Designing a nanobody against a DUF1902 domain protein

A tryptophan on a β-strand is the most distinctive residue of this site on the DUF1902 domain-containing protein from Rhodoferax sp. Around it lie a neighboring strand, a loop and a helix. All structures here are models, and each gain or loss in binding is computed rather than measured.

Target: MYRVGFPGWKIAARAGFPLHLRVAVHHDPEVDVYWATSTDLRGLVVEAKTMDALVNEVQCGIDTLLEDMFPSSAPIQPVTDLRIDRSVCAA

Starting nanobody: EVQLVESGGGLVQAGGSLRLFCAASGFTDSFLLSAWLRQAPGKRREWVALIIRAGYTEYADSVKDRFTISRDNAKNTVSLQMNSLKPEDTAIYFCARGRHLYDLLWGQGTQVTVSS

In silico complex, binder last:
């Protein structure tokens, strides 16, 4: 699969190659919410109260950003790698 | 009820700096993402910078290292420090808040004009 954000990925996307992207998941203990970002897809920033809701927000955010980038194309649905960006147990 | 009011726009010479302010009122905590977008004459509106409550920020490549977004949670304000301004930065700048970048409510905007 071709990584979103790697050089030439937009050409690969238009050609119908399978895509994937990495999404980092974080927890904000002050407000007790989960939030997600992606270095592969700039501008993808979503949040939710639960992990189930977060997965949904990630998919919606990806769809919206890709529709903006590829407005005349068929929907592009990359495989999403959710990664927990925590190295220490949070309280 | 829900209101976003931008201020701080104006005319500045290339290489100069300008700071924009956004005052928000009537929002509940369900809108955690704040952003600045801009629209240049004849162009589509584009996002410029974003910040969330946790302090994470992102910038469009065209303004990276020149613009800084910040948030004052106590005053419920968001600001955009714009340095090393170029004529290409001329646009109407909008403060926005919402769920994510393409699900935003935004204000009326403030004009920034950068002359050479």
């Amino acid at each position: 699969m071709y990584r979103v954000g790697f050089p030439g990925w937009k050409i690969a996307a238009r050609a119908g190659f399978p895509l994937h992207l990495r999404v980092a998941v974080h927890h904000d203990p002050e407000v007790d919410v989960y939030w997600a970002t992606s270095t592969d897809l700039r501008g993808l920033v979503v949040e939710a109260k639960t992990m189930d809701a977060l997965v949904n927000e990630v998919q919606c955010g990806i769809d919206t950003l890709l529709e903006d980038m590829f407005p005349s194309s068929a929907p592009i649905q990359p495989v999403t790698d959710l990664r927990i960006d925590r190295s220490v147990c949070a309280a | 009820e829900v209101q976003l009011v931008e201020s701080g726009g104006g005319l500045v010479q290339a290489g100069g700096s300008l700071r924009l302010f956004c005052a928000a009122s009537g929002f509940t905590d369900s809108f955690l993402l704040s952003a600045w977008l801009r629209q240049a004459p004849g162009k589509r509106r584009e996002w410029v910078a974003l910040i969330i409550r946790a302090g994470y920020t992102e910038y469009a490549d065209s303004v990276k290292d020149r613009f800084t977004i910040s948030r004052d949670n106590a005053k419920n304000t968001v600001s955009l420090q714009m340095n090393s301004l170029k004529p290409e930065d001329t646009a109407i700048y909008f403060c926005a808040r919402g769920r994510h970048l393409y699900d935003l409510l935004w204000g009326q905007g403030t004009q920034v004009t950068v002359s050479s």

Residues are numbered sequentially along each chain, not by an antibody scheme. Every substitution is in the binder, and each variant is built on and compared with the running best, initially the starting nanobody.

1. Is this binder improved by S30G, I52F and A54L? S30 in CDR1 has no steady contact. In CDR2, I52 rests on target W35 and V45, and A54 grazes target D28 and W35. Prediction: It appears not; binding worsens greatly. No reliable pose emerges, perhaps because two larger side chains crowd the strands.

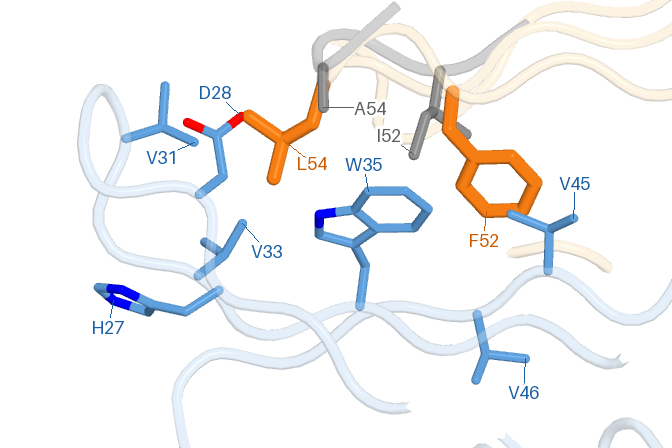
I52F and A54L overlaid on the earlier pose near target W35 and V45, with old side chains gray, new ones orange and target residues blue. Here and below, any dashes link polar atoms that lie close in one sampled model; the text goes by what most predictions agree on, which may be fewer bonds.

2. How does H100F change affinity for the target? H100, in CDR3, lies against target V46. Prediction: Probably lowers it. The model cannot place this variant confidently, so contacts offer no explanation.

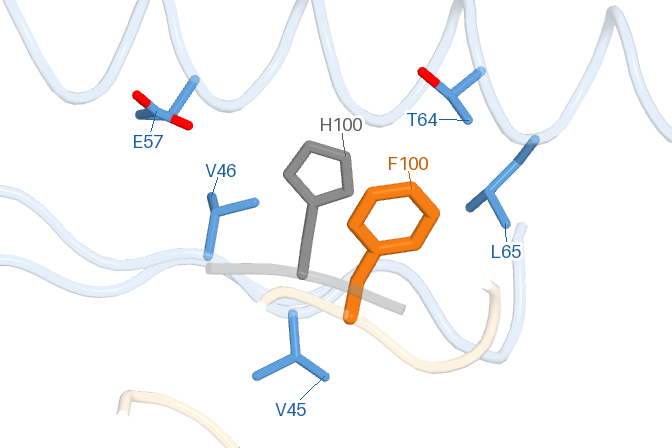
H100F with target V46, E57 and T64.

3. How would L32N, L50W and Y59E change engagement with the target? L32 in CDR1 touches target E47. In CDR2, L50 touches target V45, and Y59's backbone hydrogen-bonds to target R42. Prediction: They weaken it. The pose is uncertain; tryptophan may be too bulky, but no substitution is isolated.

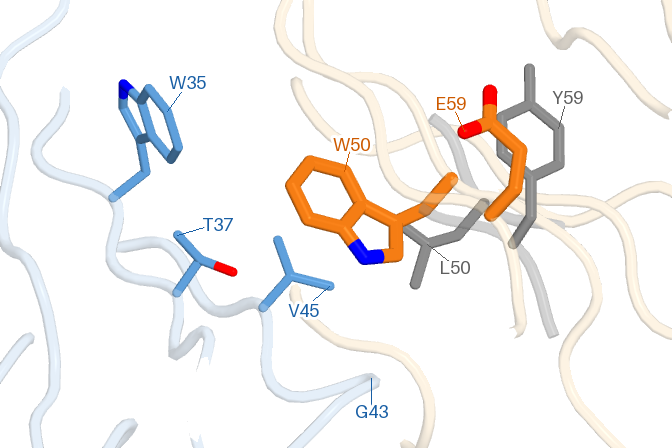
L50W and Y59E with target W35, G43 and V45.

4. Is this binder improved by Y56K and Y102F? Y56 in CDR2 covers target W35, T37 and V45. Y102 in CDR3 meets target T64, L65 and D68, hydrogen-bonding to the last. Prediction: It appears not; binding worsens sharply. No convincing complex forms. Losing either Y56's ring or Y102's hydroxyl could be responsible.

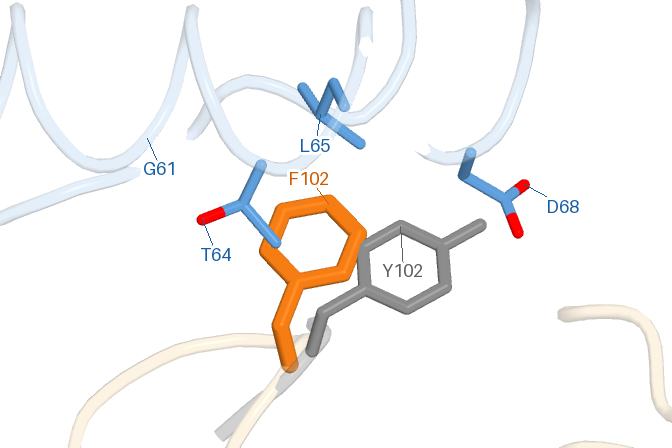
Y102F overlaid on the earlier pose, with target T64, L65 and D68.

5. How does Y56L alone change affinity? It replaces the ring lying across target W35, T37 and V45. Prediction: Probably lowers it greatly. The binder finds no dependable position, suggesting that this patch needs tyrosine's broad face or hydroxyl, beyond mere hydrophobicity.

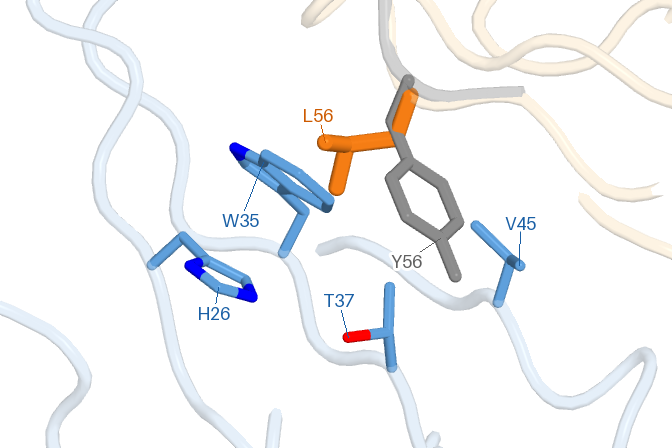
Y56L overlaid on the earlier pose, with target W35, T37 and V45.

6. How would F31L change engagement? F31, in CDR1, makes no lasting target contact. Prediction: It strengthens engagement. L31 nestles against target V33, A48 and K49, binder I52 reaches target E47, and binder K64 no longer sits near the like-charged target R42. The smaller, flexible leucine may fit where the ring cannot. This variant becomes the running best.

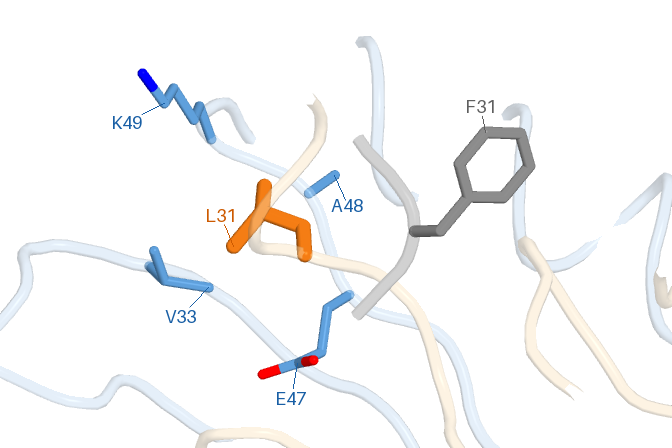
F31L, the old binder overlaid on the new pose, with target V33, A48 and K49.

7. Is this binder improved by L33F and R53G? L33 in CDR1 leans on target V45, and R53 in CDR2 shares a backbone hydrogen bond with target E47. Prediction: It appears not; binding falls steeply. The pose is unresolved. The ring may crowd target V45, or glycine may loosen CDR2.

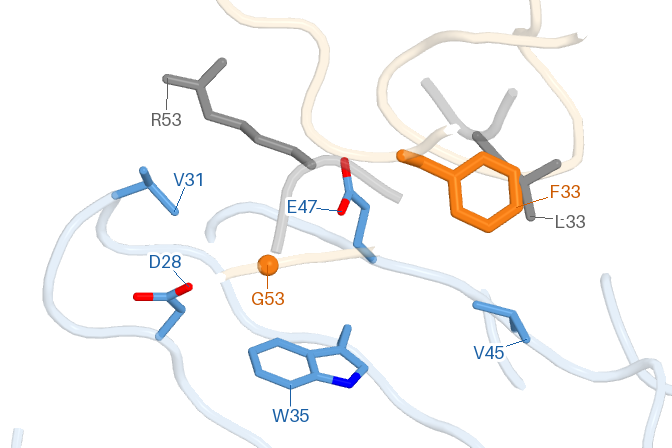
L33F and R53G with target V45 and E47.

8. How does L101T change affinity? L101, in CDR3, sits against target G43. Prediction: Probably lowers it. T101 hydrogen-bonds to the backbone of target G43 and V45, and binder L32, R53 and R99 gain contacts, but L31 loses all three partners. The new polar bonds apparently cannot repay the lost nonpolar packing.

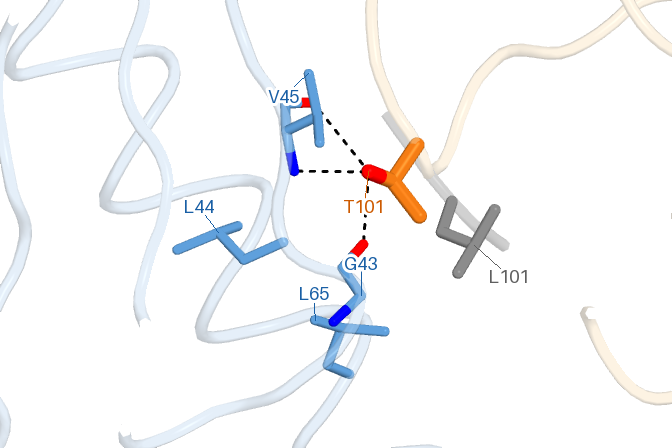
L101T with target G43, V45 and L65.

9. How would I52P and L101F change engagement? I52 contacts target W35, V45 and E47, while L101 touches target G43. Prediction: They weaken it severely. No trustworthy pose results. Proline could distort CDR2, or phenylalanine could overfill the space by target G43.

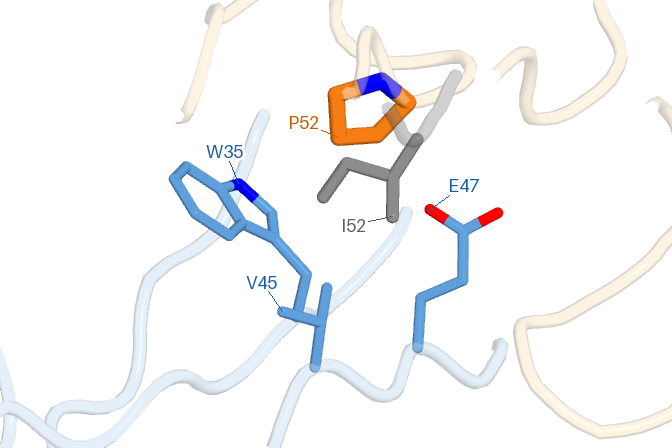
I52P with target W35, V45 and E47.

10. Is this binder improved by H100F and L104V, both in CDR3? H100 now lies on target C60, G61 and T64; L104 has no steady partner. Prediction: It appears so. F100 keeps those helix contacts and adds target V46, plausibly suiting this largely nonpolar patch. V104 stays clear, and binder Y102 loses target T64. Since H100F alone fared worse in variant 2, its success may depend on L31 or V104. Both substitutions join the running best.

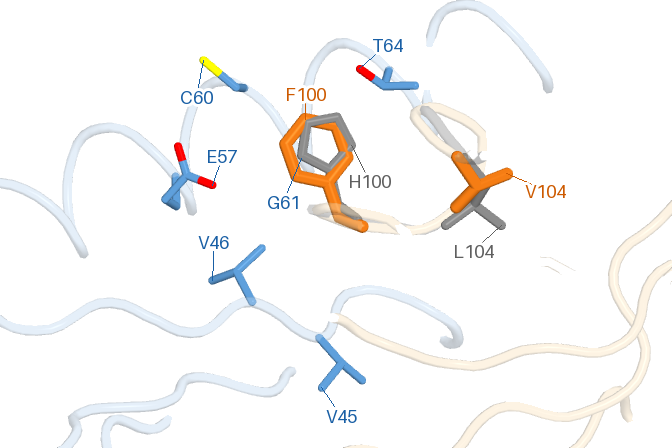
H100F and L104V with target V46, C60, G61 and T64.

11. How do L32I, Y56R and F100L change affinity? L32 brushes target E47, Y56 covers target W35, T37 and V45, and F100 spans target V46, C60, G61 and T64. Prediction: Probably lower it greatly. The model settles on no clear pose. Removing two packing rings is a likely cause, though their shares cannot be separated.

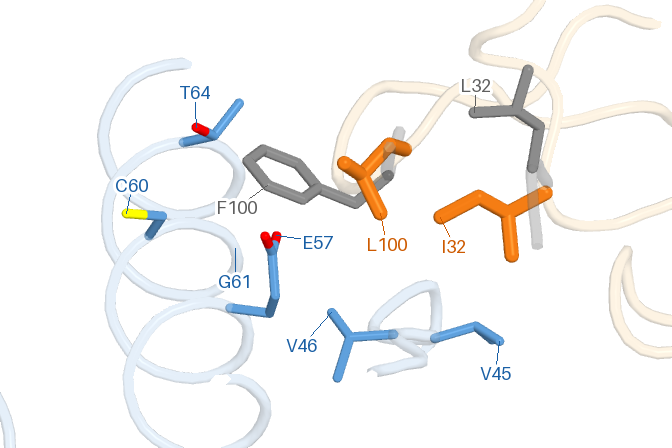
F100L and L32I with target V46, C60 and T64.

12. How would L31H and R99K change engagement? L31 touches target V33 and K49, and R99 in CDR3 forms a salt bridge with target E57. Prediction: They weaken it markedly. Both new residues keep those contacts, although binder E58 loses a salt bridge to target R42. The contacts do little to explain so large a drop.

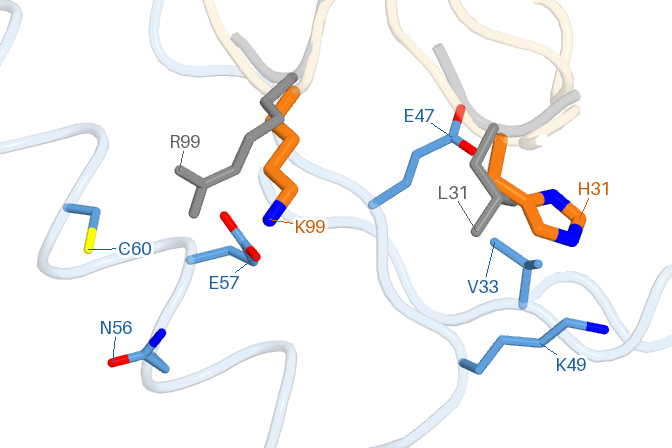
L31H and R99K with target V33, K49 and E57.

13. Is this binder improved by I52L, A54Y and Y56V? All three CDR2 residues touch target W35; I52 also meets target V45 and E47, and Y56 target T37 and V45. Prediction: It appears not; binding worsens greatly. The placement is unreliable. Losing Y56 could suffice, as variant 5 suggests.

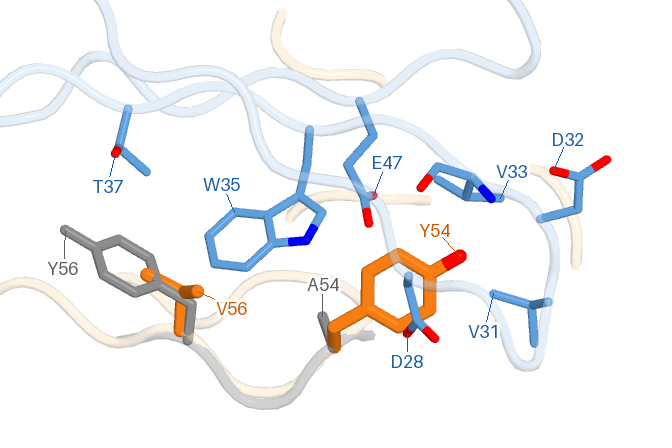
Y56V and A54Y overlaid on the earlier pose, with target W35 and T37.

14. How does L31D change affinity? L31 rests against target V33 and K49. Prediction: Probably lowers it. D31 gives up that packing and lies near target E47, where like charges probably repel. Binder I52 also loses target E47, and binder E58 its bridge to target R42.

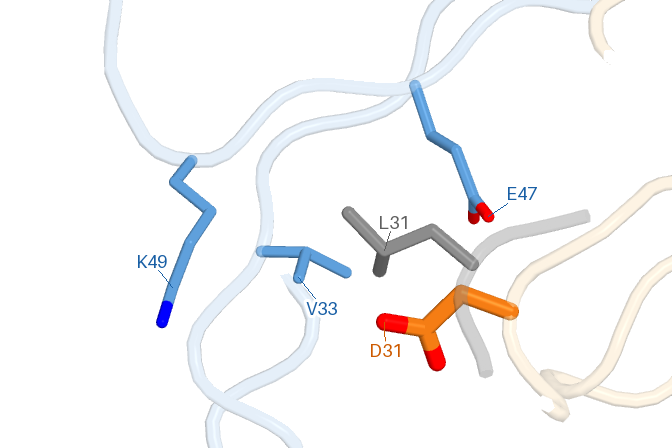
L31D with target V33, E47 and K49.

15. How would L32P, R53N and Y59T change engagement? L32 skims target E47, R53 skims target V31 and E47, and Y59's backbone bonds to target R42. Prediction: They strengthen it. P32 presses against target E47, binder N53 and A54 make backbone hydrogen bonds with that glutamate, and T59 keeps the bond to target R42. Binder L31 loses its packing, and I52 leaves target E47. The loops may sit better around the glutamate, but no single substitution earns the credit. All three are carried forward.

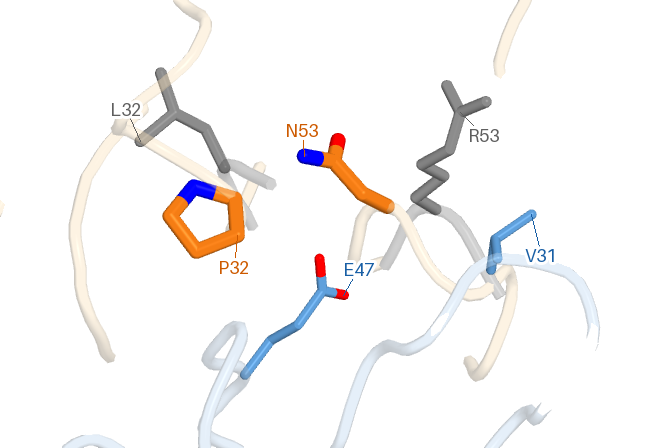
R53N and L32P with target V31 and E47.

16. Is this binder improved by N53Y, L101M and D103T? N53 bonds to target E47. In CDR3, L101 touches target G43 and L65, and D103 grazes target T64. Prediction: It appears not; binding drops sharply. With no credible pose, the cause is unclear, though tyrosine may disturb the bonds around target E47.

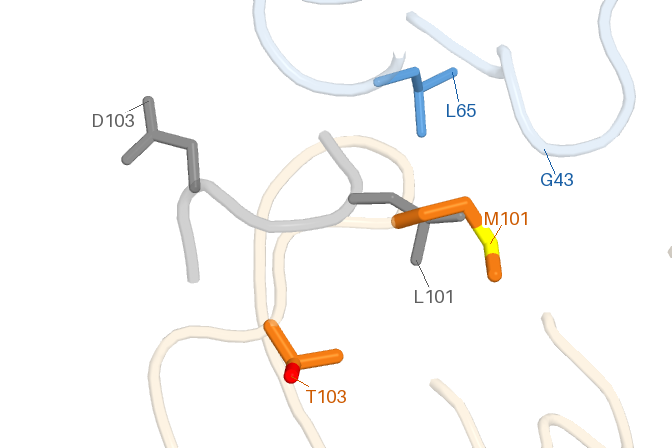
L101M and D103T with target G43 and L65.

The overall best is variant 15, carrying F31L, L32P, R53N, Y59T, H100F and L104V. It is predicted to bind far better than the starting nanobody, with moderate confidence in the modelled interface.

Final nanobody: EVQLVESGGGLVQAGGSLRLFCAASGFTDSLPLSAWLRQAPGKRREWVALIINAGYTETADSVKDRFTISRDNAKNTVSLQMNSLKPEDTAIYFCARGRFLYDVLWGQGTQVTVSS

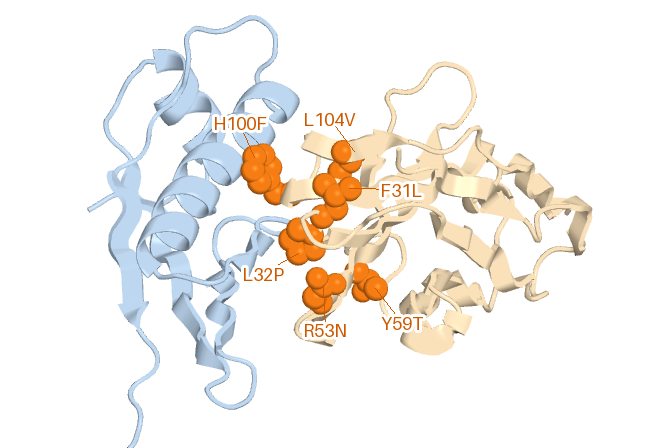
The final complex, target pale blue and binder pale orange, with side chains changed from the start as orange spheres.

What does this target want? The predictions favor nonpolar cover over target W35, T37 and V45, supplied by binder L50, I52, A54 and especially the aromatic Y56. Along the target helix they favor F100, in the company of L31 and V104, with leucine at binder 101 and Y102 bonding to target D68. Target E47 is met by binder P32 and backbone bonds involving N53 and A54. Salt bridges join binder R44, D61 and R99 to target D68, R42 and E57 respectively, and binder W47 covers target R42 and G43; of these binder positions, only 99 is varied here.

The predictions argue against replacing binder Y56, placing an acid at binder 31, or trading L101 for threonine. Added bulk at binder 33, 50, 52, 53 or 54 also fares poorly, though it is tested only alongside other substitutions.